**Working through a nanobody against a DUF6916 domain-containing protein**

The target was the DUF6916 domain-containing protein from Paenibacillus, possibly one domain of it: MRADSFSSFHGALHTGFKVLLEESEAELILIEAKDTGTSPDYEQFSLLFAGPPEPFFPQQIYLFQHPQLGELHLFTVPVGKNPEGFLYEVIFSRPLAAQ
The starting nanobody, numbered sequentially along the chain: EVQLVESGGGLVQAGGSLRLSCAASGRTESIYEMGWFRQAPGKERTFVARIIVAFGSTYYADSVKGRFTISRDNAKNTVYLQMNSLKPEDTAIYYCAARVLESPSSPAEYWGQGTQVTVSS

Predicted structure:
């Protein structure tokens, strides 16, 4: 089962994802799922997560946990900072099964 | 609201250079990303380069990597695209774009009017 599809994430908009660090964890809220280049044979989309002022997640792969989507390993890139915390982007770019 | 104004386009010979500018005005404090896109005649708009405001990280399309450099003057809310080693294939209208967070969960995009770059062989 593919839990990391665009439709799965779109259905999880405005919900919390638990993201694990070595000694702590944080909740990131999915605030945007954007189709950035889908064709019959290719899927490209981006996700934007809002996180707290602490902890900060440097660019790397993290384990995300979600009640409906399960566990996901997502390459996460910080892309914003505001008074309420940080913004993070995850980009998916892959051929679909029919390639 | 954010307004974006591009400048610096023109006609240049292959192998030459141009520097594009994009000045942002309005509620610029909420901008978290700025970038450049281009649209060649008869083609769809495609990504060229972007810069992340808070971290200074830059990203480029493969077709321009090593030839184009995006940079930002934080004090002036202006981004630049230095285009070197220009090729006829770089001929396009170049658009500046900004991504803003209008509220904690309300991202938005703003676009400039575009500036024409024509590279002659």
């Amino acid at each position: 089962m593919r839990a990391d599809s665009f439709s799965s994430f779109h259905g999880a908009l405005h919900t919390g994802f638990k993201v694990l660090l070595e000694e702590s964890e944080a909740e990131l809220i999915l605030i945007e799922a954007k189709d950035t280049g889908t064709s019959p044979d290719y899927e490209q989309f981006s996700l934007l997560f809002a996180g707290p002022p602490e902890p900060f997640f440097p660019q790397q792969i993290y384990l995300f946990q979600h009640p409906q989507l399960g566990e996901l390993h997502l390459f996460t890139v910080p892309v914003g900072k505001n008074p309420e915390g940080f913004l993070y982007e995850v980009i998916f770019s892959r051929p679909l099964a029919a390639q | 609201e954010v307004q974006l104004v591009e400048s610096g386009g023109g006609l240049v010979q292959a192998g030459g250079s141009l520097r594009l500018s994009c000045a942002a005005s309005g509620r610029t404090e909420s901008i978290y990303e700025m970038g450049w896109f281009r649209q060649a005649p008869g083609k769809e708009r495609t990504f060229v380069a972007r810069i992340i405001v808070a971290f200074g990280s830059t990203y480029y399309a493969d077709s321009v990597k090593g030839r184009f450099t995006i940079s930002r003057d934080n004090a002036k809310n202006t981004v630049y695209l230095q285009m070197n080693s220009l090729k006829p294939e770089d001929t396009a209208i170049y658009y500046c774009a900004a991504r803003v967070l209008e509220s904690p969960s309300s991202p938005a995009e703003y676009w400039g009017q575009g500036t024409q770059v024509t590279v002659s062989s």

Nothing here was measured in a laboratory: the structures were computed, and each mutation's effect was called from how a structure prediction model rated the interface.

1. The first mutant was Glu109Arg, in CDR3. In the starting design, the binder's Glu109 formed a salt bridge with the target's Lys34. Once Glu109Arg was introduced, the predicted interaction between this binder and the target weakened by a large margin. The model no longer settled on a definite placement, so no new contacts could be read. The likely reason is charge: arginine put a positive group where the target already had one. The starting design remained the current lead.

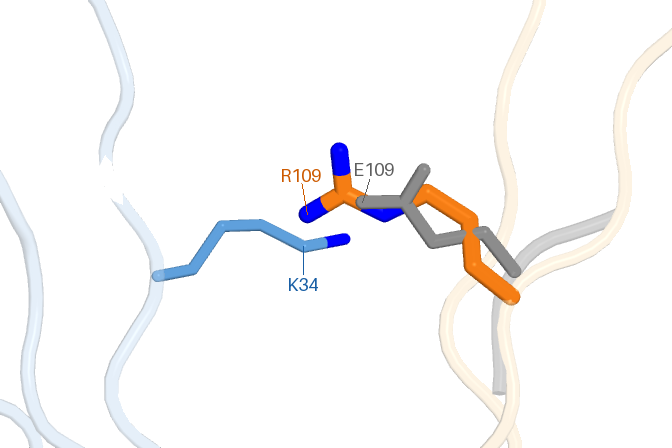
Close-up of Glu109Arg with the target's Lys34; the old side chain is gray, the new one orange and the target blue. Here and below, any dashes link polar atoms that lie close in one sampled model; the text goes by what most predictions agree on, which may be fewer bonds.

2. Next came Tyr59Trp, in CDR2. The binder's Tyr59 made only marginal contact with the target's Gln59 and Val77. For the Tyr59Trp variant, predicted affinity for the target stayed about level with the current lead. The tryptophan now rested against Val77, but that extra apolar contact seemed to bring no clear gain, perhaps because it lay at the margin of the interface. The mutation was not carried forward.

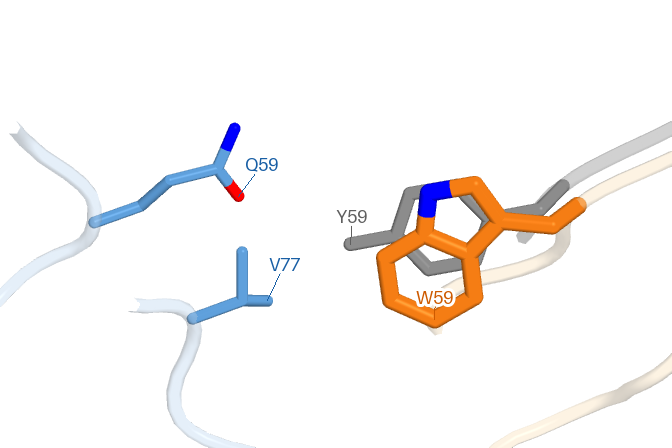
Close-up of Tyr59Trp with the target's Gln59 and Val77.

3. The third mutant joined two mutations, Ile52Leu/Pro107Val. The binder's Ile52, in CDR2, packed on the target's Val79; Pro107, in CDR3, lay against the target's Glu32 and Leu48. In this model, Ile52Leu/Pro107Val appeared to leave the binder better at binding the target. Yet both new side chains kept the same partners as the old ones, and the binder's Ser105 lost its contact with the target's Ile31. The contacts don't explain the gain, and the pair was not separated, so neither mutation can take the credit. Both went into the new lead.

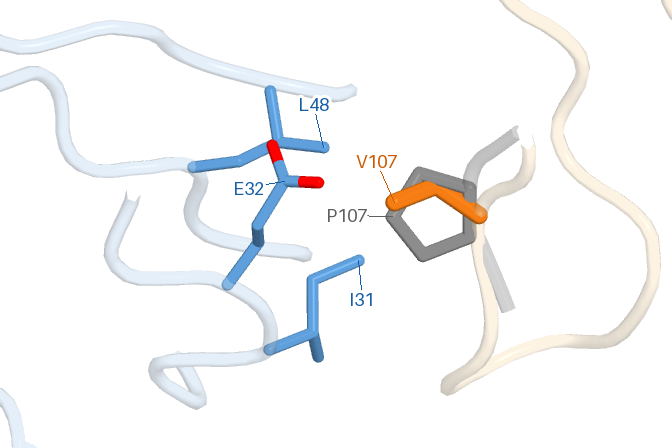
Close-up of Pro107Val with the target's Ile31, Glu32 and Leu48.

4. Then came Arg99Glu/Leu101Lys, both in CDR3. The binder's Arg99 held a salt bridge with the target's Glu32, though it also sat near the like-charged Lys34. Leu101 packed on the target's Asn82 and Leu87. In the Arg99Glu/Leu101Lys variant, the predicted interaction with the target was greatly weakened, and the model gave no dependable placement. Glutamate at 99 would face the target's Glu32 with the same charge, which probably hurt, but the share due to Leu101Lys is unknown. The current lead stood.

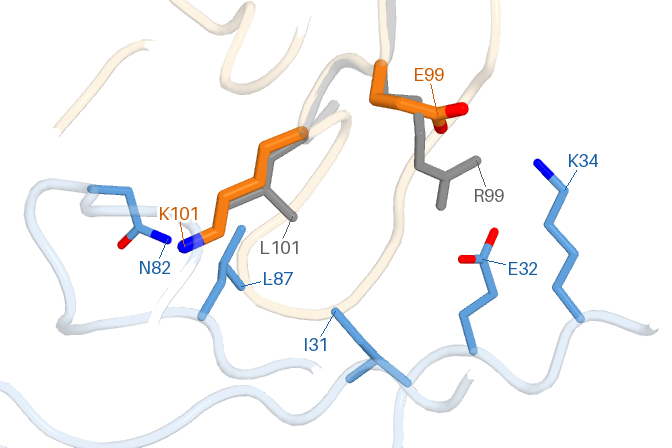
Close-up of Arg99Glu/Leu101Lys, laid onto the earlier design's pose, with the target's Ile31, Glu32, Lys34, Asn82 and Leu87.

5. The next mutation was Pro104Tyr, in CDR3. The binder's Pro104 packed on the target's Glu84. Our model suggested that Pro104Tyr strongly hindered recognition of the target. Again there was no reliable placement, and so no new contacts to interpret. One possibility is that the much larger tyrosine did not fit alongside the rest of this particular lead. Pro104 was kept.

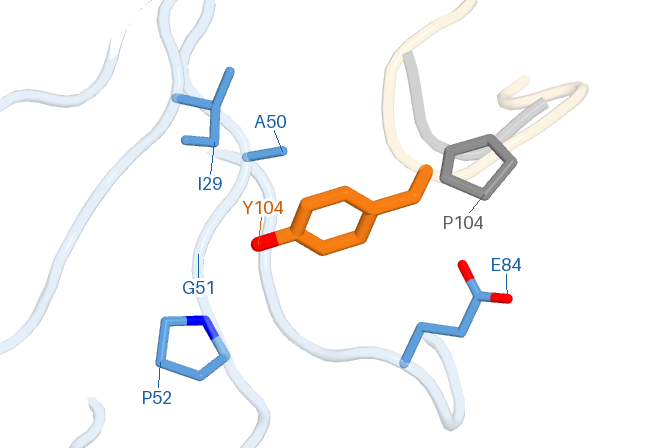
Close-up of Pro104Tyr with the target's Ile29, Ala50, Gly51, Pro52 and Glu84.

6. Ala54Asp followed, in CDR2. The binder's Ala54 had only a slight contact with the target's Lys81. Ala54Asp was expected to strengthen the complex with the target. The aspartate side chain hydrogen-bonded to the backbone of Lys81 and also packed against that residue. A negative charge beside a lysine is a natural match, and that probably helped. The mutation was carried forward in a new lead.

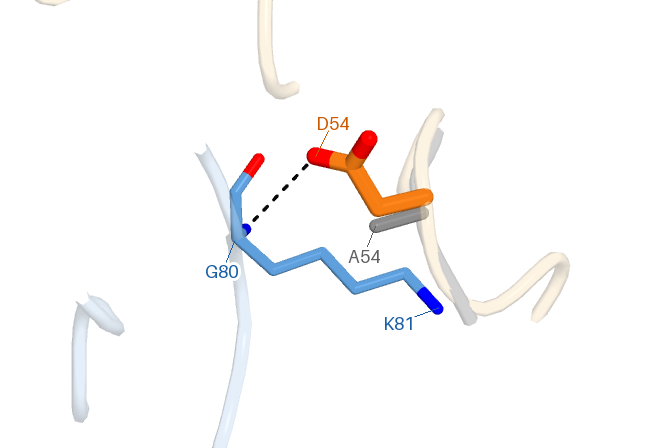
Close-up of Ala54Asp with the target's Gly80 and Lys81.

7. Attention moved to CDR1 with Tyr32Met. The binder's Tyr32 packed on the target's Val79 and Leu87. Once Tyr32Met was introduced, the modelled interaction between this binder and the target weakened, and by a large margin. Methionine kept Leu87 and picked up Leu48, but gave up Val79. Elsewhere, the binder's Ser105 gained the target's Ile31 while Val107 lost Glu32. Methionine is apolar too, so the loss of the aromatic ring is the likelier reason. Tyr32 stayed.

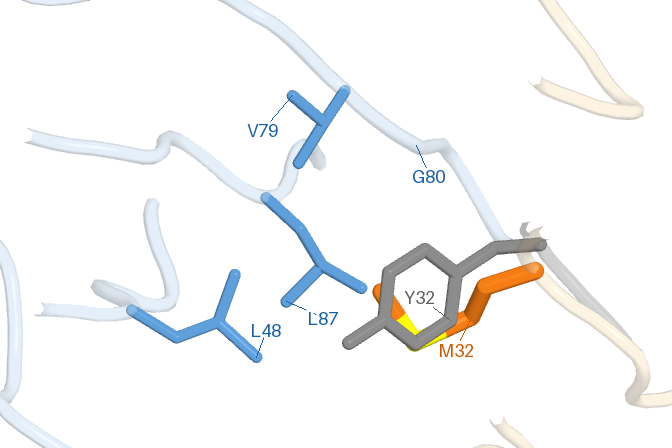
Close-up of Tyr32Met with the target's Leu48, Val79, Gly80 and Leu87.

8. The next mutant was Phe55Leu, in CDR2. The binder's Phe55 touched a broad stretch of the target: Phe56, Pro78, Val79, Gly80 and Phe86. For the Phe55Leu variant, predicted affinity for the target fell far below that of the current lead. No trustworthy placement came back. Leucine is still apolar, but it is smaller and has no ring, so it probably could not cover the same surface. Phe55 was retained.

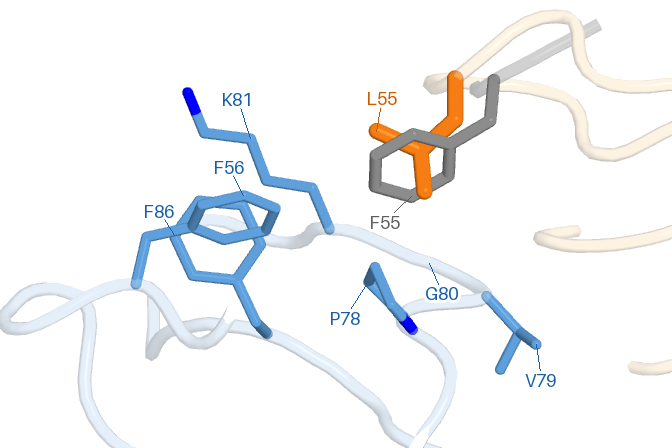
Close-up of Phe55Leu with the target's Phe56, Pro78, Val79, Gly80, Lys81 and Phe86.

9. Leu101Arg returned to CDR3, this time with Arg99 left alone. The binder's Leu101 packed on the target's Leu87. In this model, Leu101Arg appeared to leave the binder better at binding the target. The arginine still lay against Leu87 and added a hydrogen bond to the target's Asn82. Probably its long side chain could serve both an apolar and a polar neighbor. Arg101 joined the new lead.

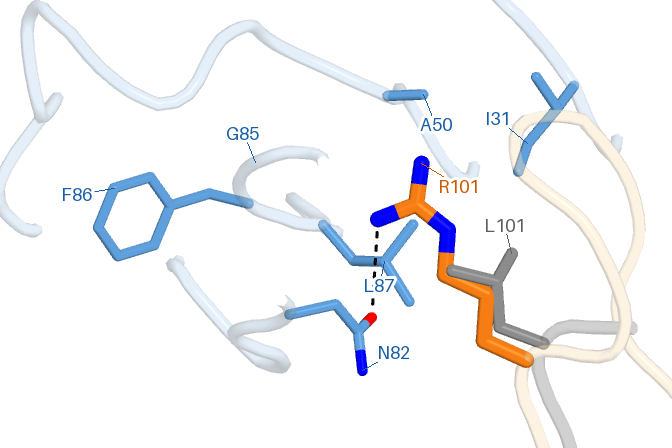
Close-up of Leu101Arg with the target's Ile31, Ala50, Asn82, Gly85, Phe86 and Leu87.

10. Three mutations came together here: Val53Leu/Glu102Leu/Pro104Tyr. The binder's Val53, in CDR2, and Glu102, in CDR3, had no steady contact with the target, while Pro104 packed on Glu84. In the Val53Leu/Glu102Leu/Pro104Tyr variant, the predicted interaction with the target was strengthened. Tyr104 kept Glu84, packed on Ala50 and Gly51, and its side chain hydrogen-bonded to the backbone of Gly51. The binder's Tyr32 also gained Gly80, and Phe55 gained Lys81. Positions 53 and 102 still touched nothing steadily. Tyrosine's size and polar hydroxyl may have helped, yet Pro104Tyr alone had failed badly in an earlier lead. The background had changed since then, so the credit can't be divided. All three were carried forward.

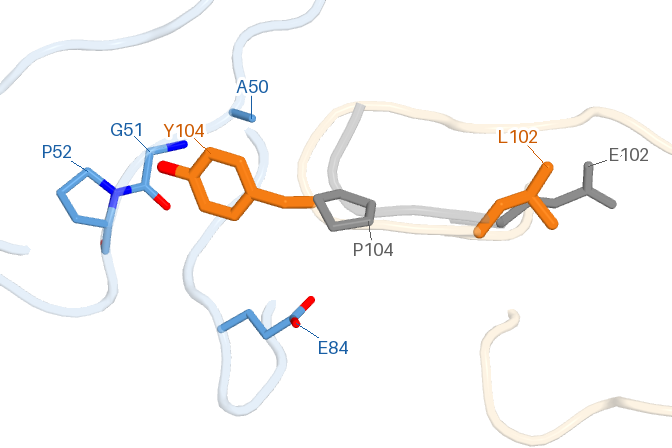
Close-up of Glu102Leu/Pro104Tyr with the target's Ala50, Gly51, Pro52 and Glu84.

11. Ser105Thr was a small change in CDR3. The binder's Ser105 only grazed the target's Ile31. Our model suggested that Ser105Thr did not noticeably affect recognition of the target. Threonine packed on both Ile29 and Ile31, but one added methyl group was probably too little to matter. The current lead stayed as it was.

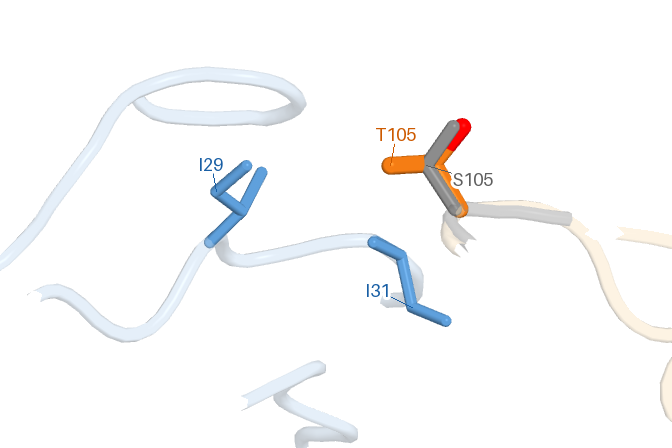
Close-up of Ser105Thr with the target's Ile29 and Ile31.

12. Gly56Asp was next, in CDR2. The binder's Gly56 had no steady contact with the target. Gly56Asp was expected to leave the complex with the target about unchanged. The aspartate found no steady partner either, which fits a position outside the working contact surface. Gly56 was kept.

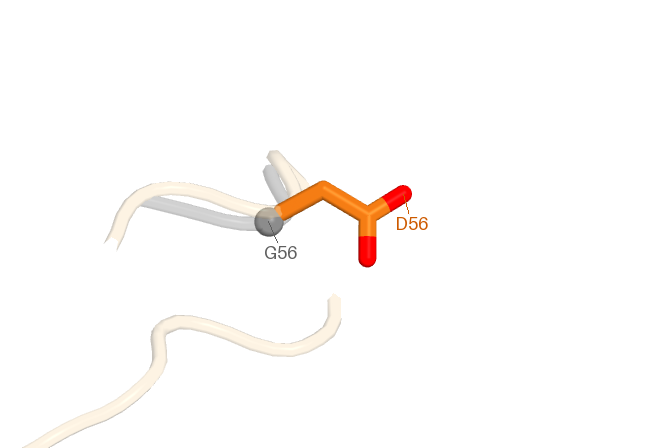
Close-up of Gly56Asp, with no target residue near enough to be drawn.

13. This mutant combined Tyr32Phe/Tyr59Ile/Arg99His. The binder's Tyr32 packed on the target's Val79, Gly80 and Leu87; Tyr59 brushed Gln59 and Val77; Arg99 had its salt bridge with Glu32, close to Lys34. Once Tyr32Phe/Tyr59Ile/Arg99His was introduced, the predicted interaction between this binder and the target weakened. Phe32 kept all three of its partners, Ile59 lost steady contact, and His99 kept only a hydrogen bond to Glu32. The backbone of the binder's Tyr104 also gained a hydrogen bond to Glu84. Losing the salt bridge is a plausible cause, but the three mutations were not separated. None was kept.

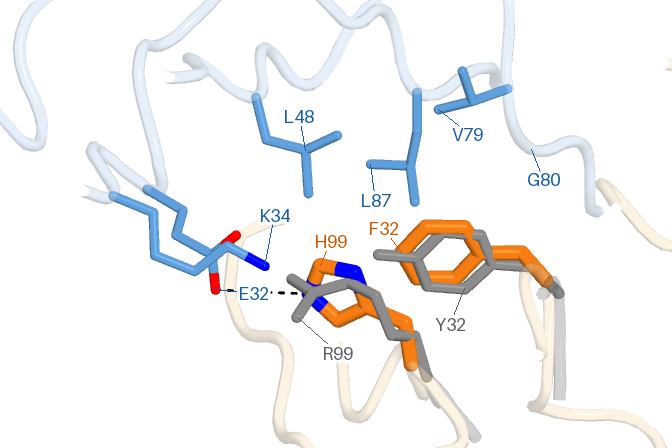
Close-up of Tyr32Phe/Arg99His with the target's Glu32, Lys34, Leu48, Val79, Gly80 and Leu87.

14. Glu33Ala/Ser105Thr paired CDR1 with CDR3. The binder's Glu33 sat near the target's Glu89, a like charge, and Ser105 grazed Ile31. For the Glu33Ala/Ser105Thr variant, predicted affinity for the target stayed roughly level with the current lead. Ala33 had no steady contact, and Thr105 packed on Ile29 and Ile31, as it had when tried alone. Removing the like charge brought no visible benefit, perhaps because the repulsion was weak. The lead did not change.

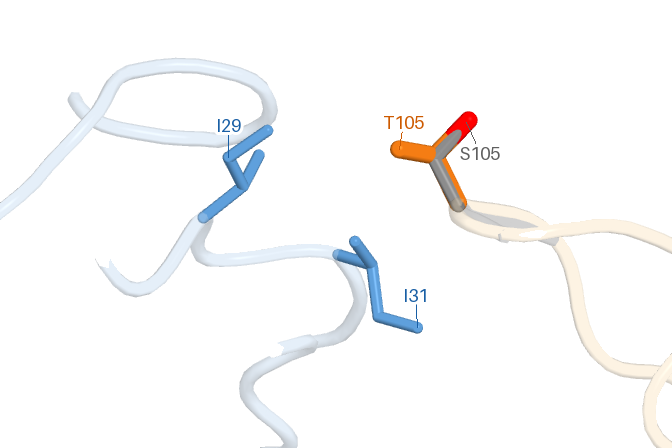
Close-up of Ser105Thr, from the Glu33Ala/Ser105Thr mutant, with the target's Ile29 and Ile31.

15. Met34Thr/Ser57Gly changed CDR1 and CDR2 at two positions without steady contact with the target. In this model, Met34Thr/Ser57Gly appeared to leave the binder neither clearly better nor clearly worse at binding the target. The new residues made no steady contact either, which is consistent with the flat result. Neither was adopted.

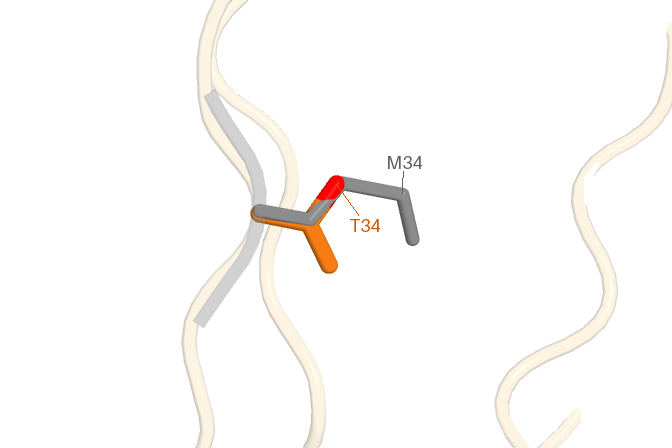
Close-up of Met34Thr, with no target residue near enough to be drawn.

16. Tyr32Met/Tyr104Ser altered two tyrosines. The binder's Tyr32 packed on the target's Val79, Gly80 and Leu87. Tyr104 packed on Ala50, Gly51 and Glu84, with its side chain hydrogen-bonded to the backbone of Gly51. In the Tyr32Met/Tyr104Ser variant, the predicted interaction with the target was severely weakened. Met32 lost Gly80, and Ser104 made only faint contact with Ile31, Ala50 and Glu84. Serine is probably too small to replace tyrosine there, but Tyr32Met had been harmful by itself, so the blame can't be apportioned. Both tyrosines stayed.

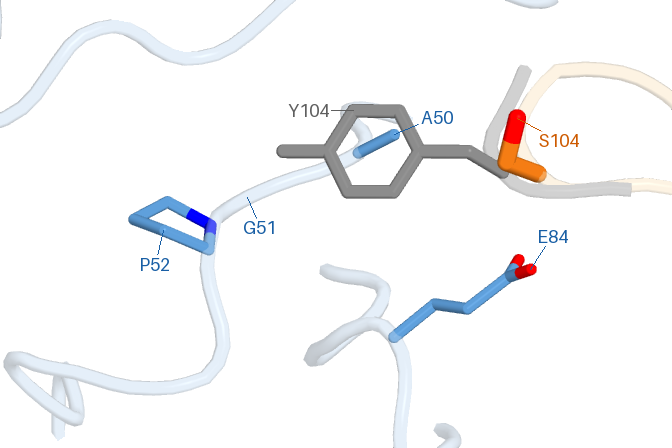
Close-up of Tyr104Ser with the target's Ala50, Gly51, Pro52 and Glu84.

17. Arg101His revisited CDR3. In the current lead, the binder's Arg101 packed on the target's Leu87. Our model suggested that Arg101His hindered recognition of the target. Oddly, histidine packed on Asn82 and Leu87 and hydrogen-bonded to Asn82. Tyr104 gained Pro52 and a backbone hydrogen bond to Glu84, but lost its side chain's bond to the backbone of Gly51; Val107 gained Leu87. That one loss may have counted, though the contacts as a whole don't explain the decline. Arg101 was kept.

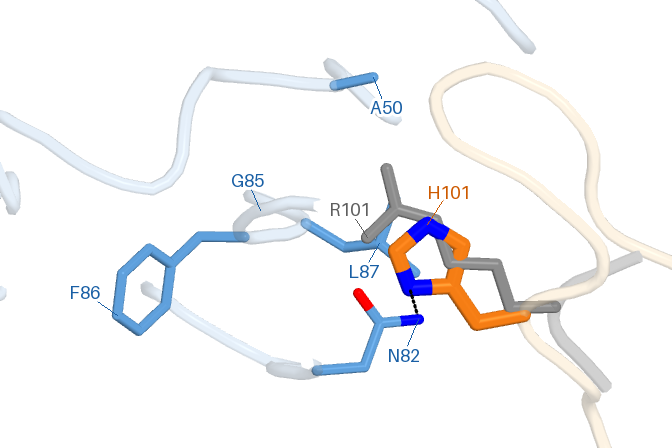
Close-up of Arg101His with the target's Ala50, Asn82, Gly85, Phe86 and Leu87.

18. Phe55Ile went back to CDR2. The binder's Phe55 now packed on the target's Phe56, Pro78, Val79, Gly80, Lys81 and Phe86. Phe55Ile was expected to weaken the complex with the target, and severely. The binder shifted to a different pose, and Ile55 had no steady contact. As with leucine, a smaller side chain without a ring was probably no substitute. The current lead stood.

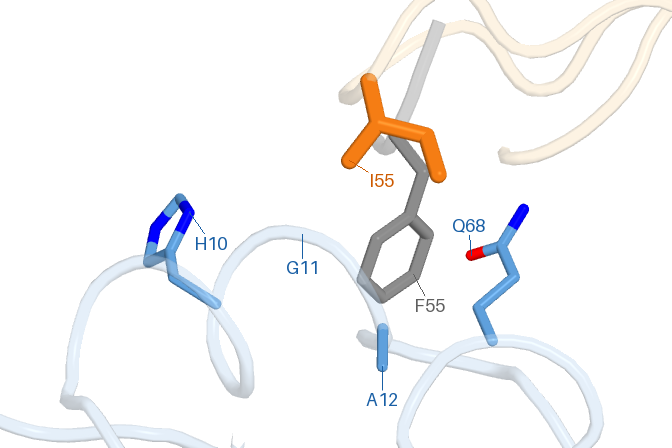
Close-up of Phe55Ile, with the old binder laid onto the new pose, and the target's His10, Gly11, Ala12 and Gln68.

The overall best was therefore the lead from the tenth mutant, carrying Ile52Leu, Val53Leu, Ala54Asp, Leu101Arg, Glu102Leu, Pro104Tyr and Pro107Val. It was predicted to bind far better than the starting design: EVQLVESGGGLVQAGGSLRLSCAASGRTESIYEMGWFRQAPGKERTFVARILLDFGSTYYADSVKGRFTISRDNAKNTVYLQMNSLKPEDTAIYYCAARVRLSYSSVAEYWGQGTQVTVSS

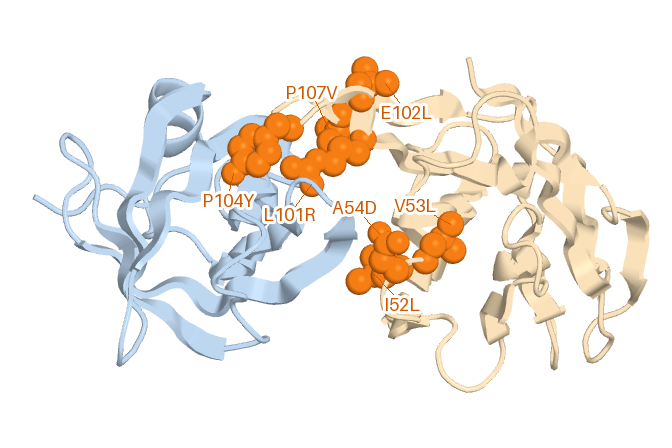
The whole final complex, with the target pale blue, the binder pale orange, and the side chains that differ from the start as orange spheres.

What did this target want from a binder? The predictions favored an aromatic side chain at 55, where phenylalanine covered the apolar patch around Val79 and Phe86 and both leucine and isoleucine failed. They also favored tyrosine at 32: methionine did badly, while phenylalanine was tested only in company.

Charge had to match. Glu109 suited the target's Lys34, and arginine there was strongly disfavored. Arg99 suited Glu32, though its replacements always came with other mutations. Asp54 suited Lys81. Arg50 kept a salt bridge with Glu89 throughout, but was never tested.

At 101, arginine was favored over leucine and histidine, for reasons the contacts only partly show. At 104, tyrosine worked in the final setting but not in an earlier one, so it should be judged in context. Leu52 and Val107 were favored as a pair.

Changes at 34, 56 and 57, which lacked steady contact, brought no visible gain, nor did small additions at 105. The predictions advise against reversing a charge at a salt bridge or trimming the aromatic residue at 55.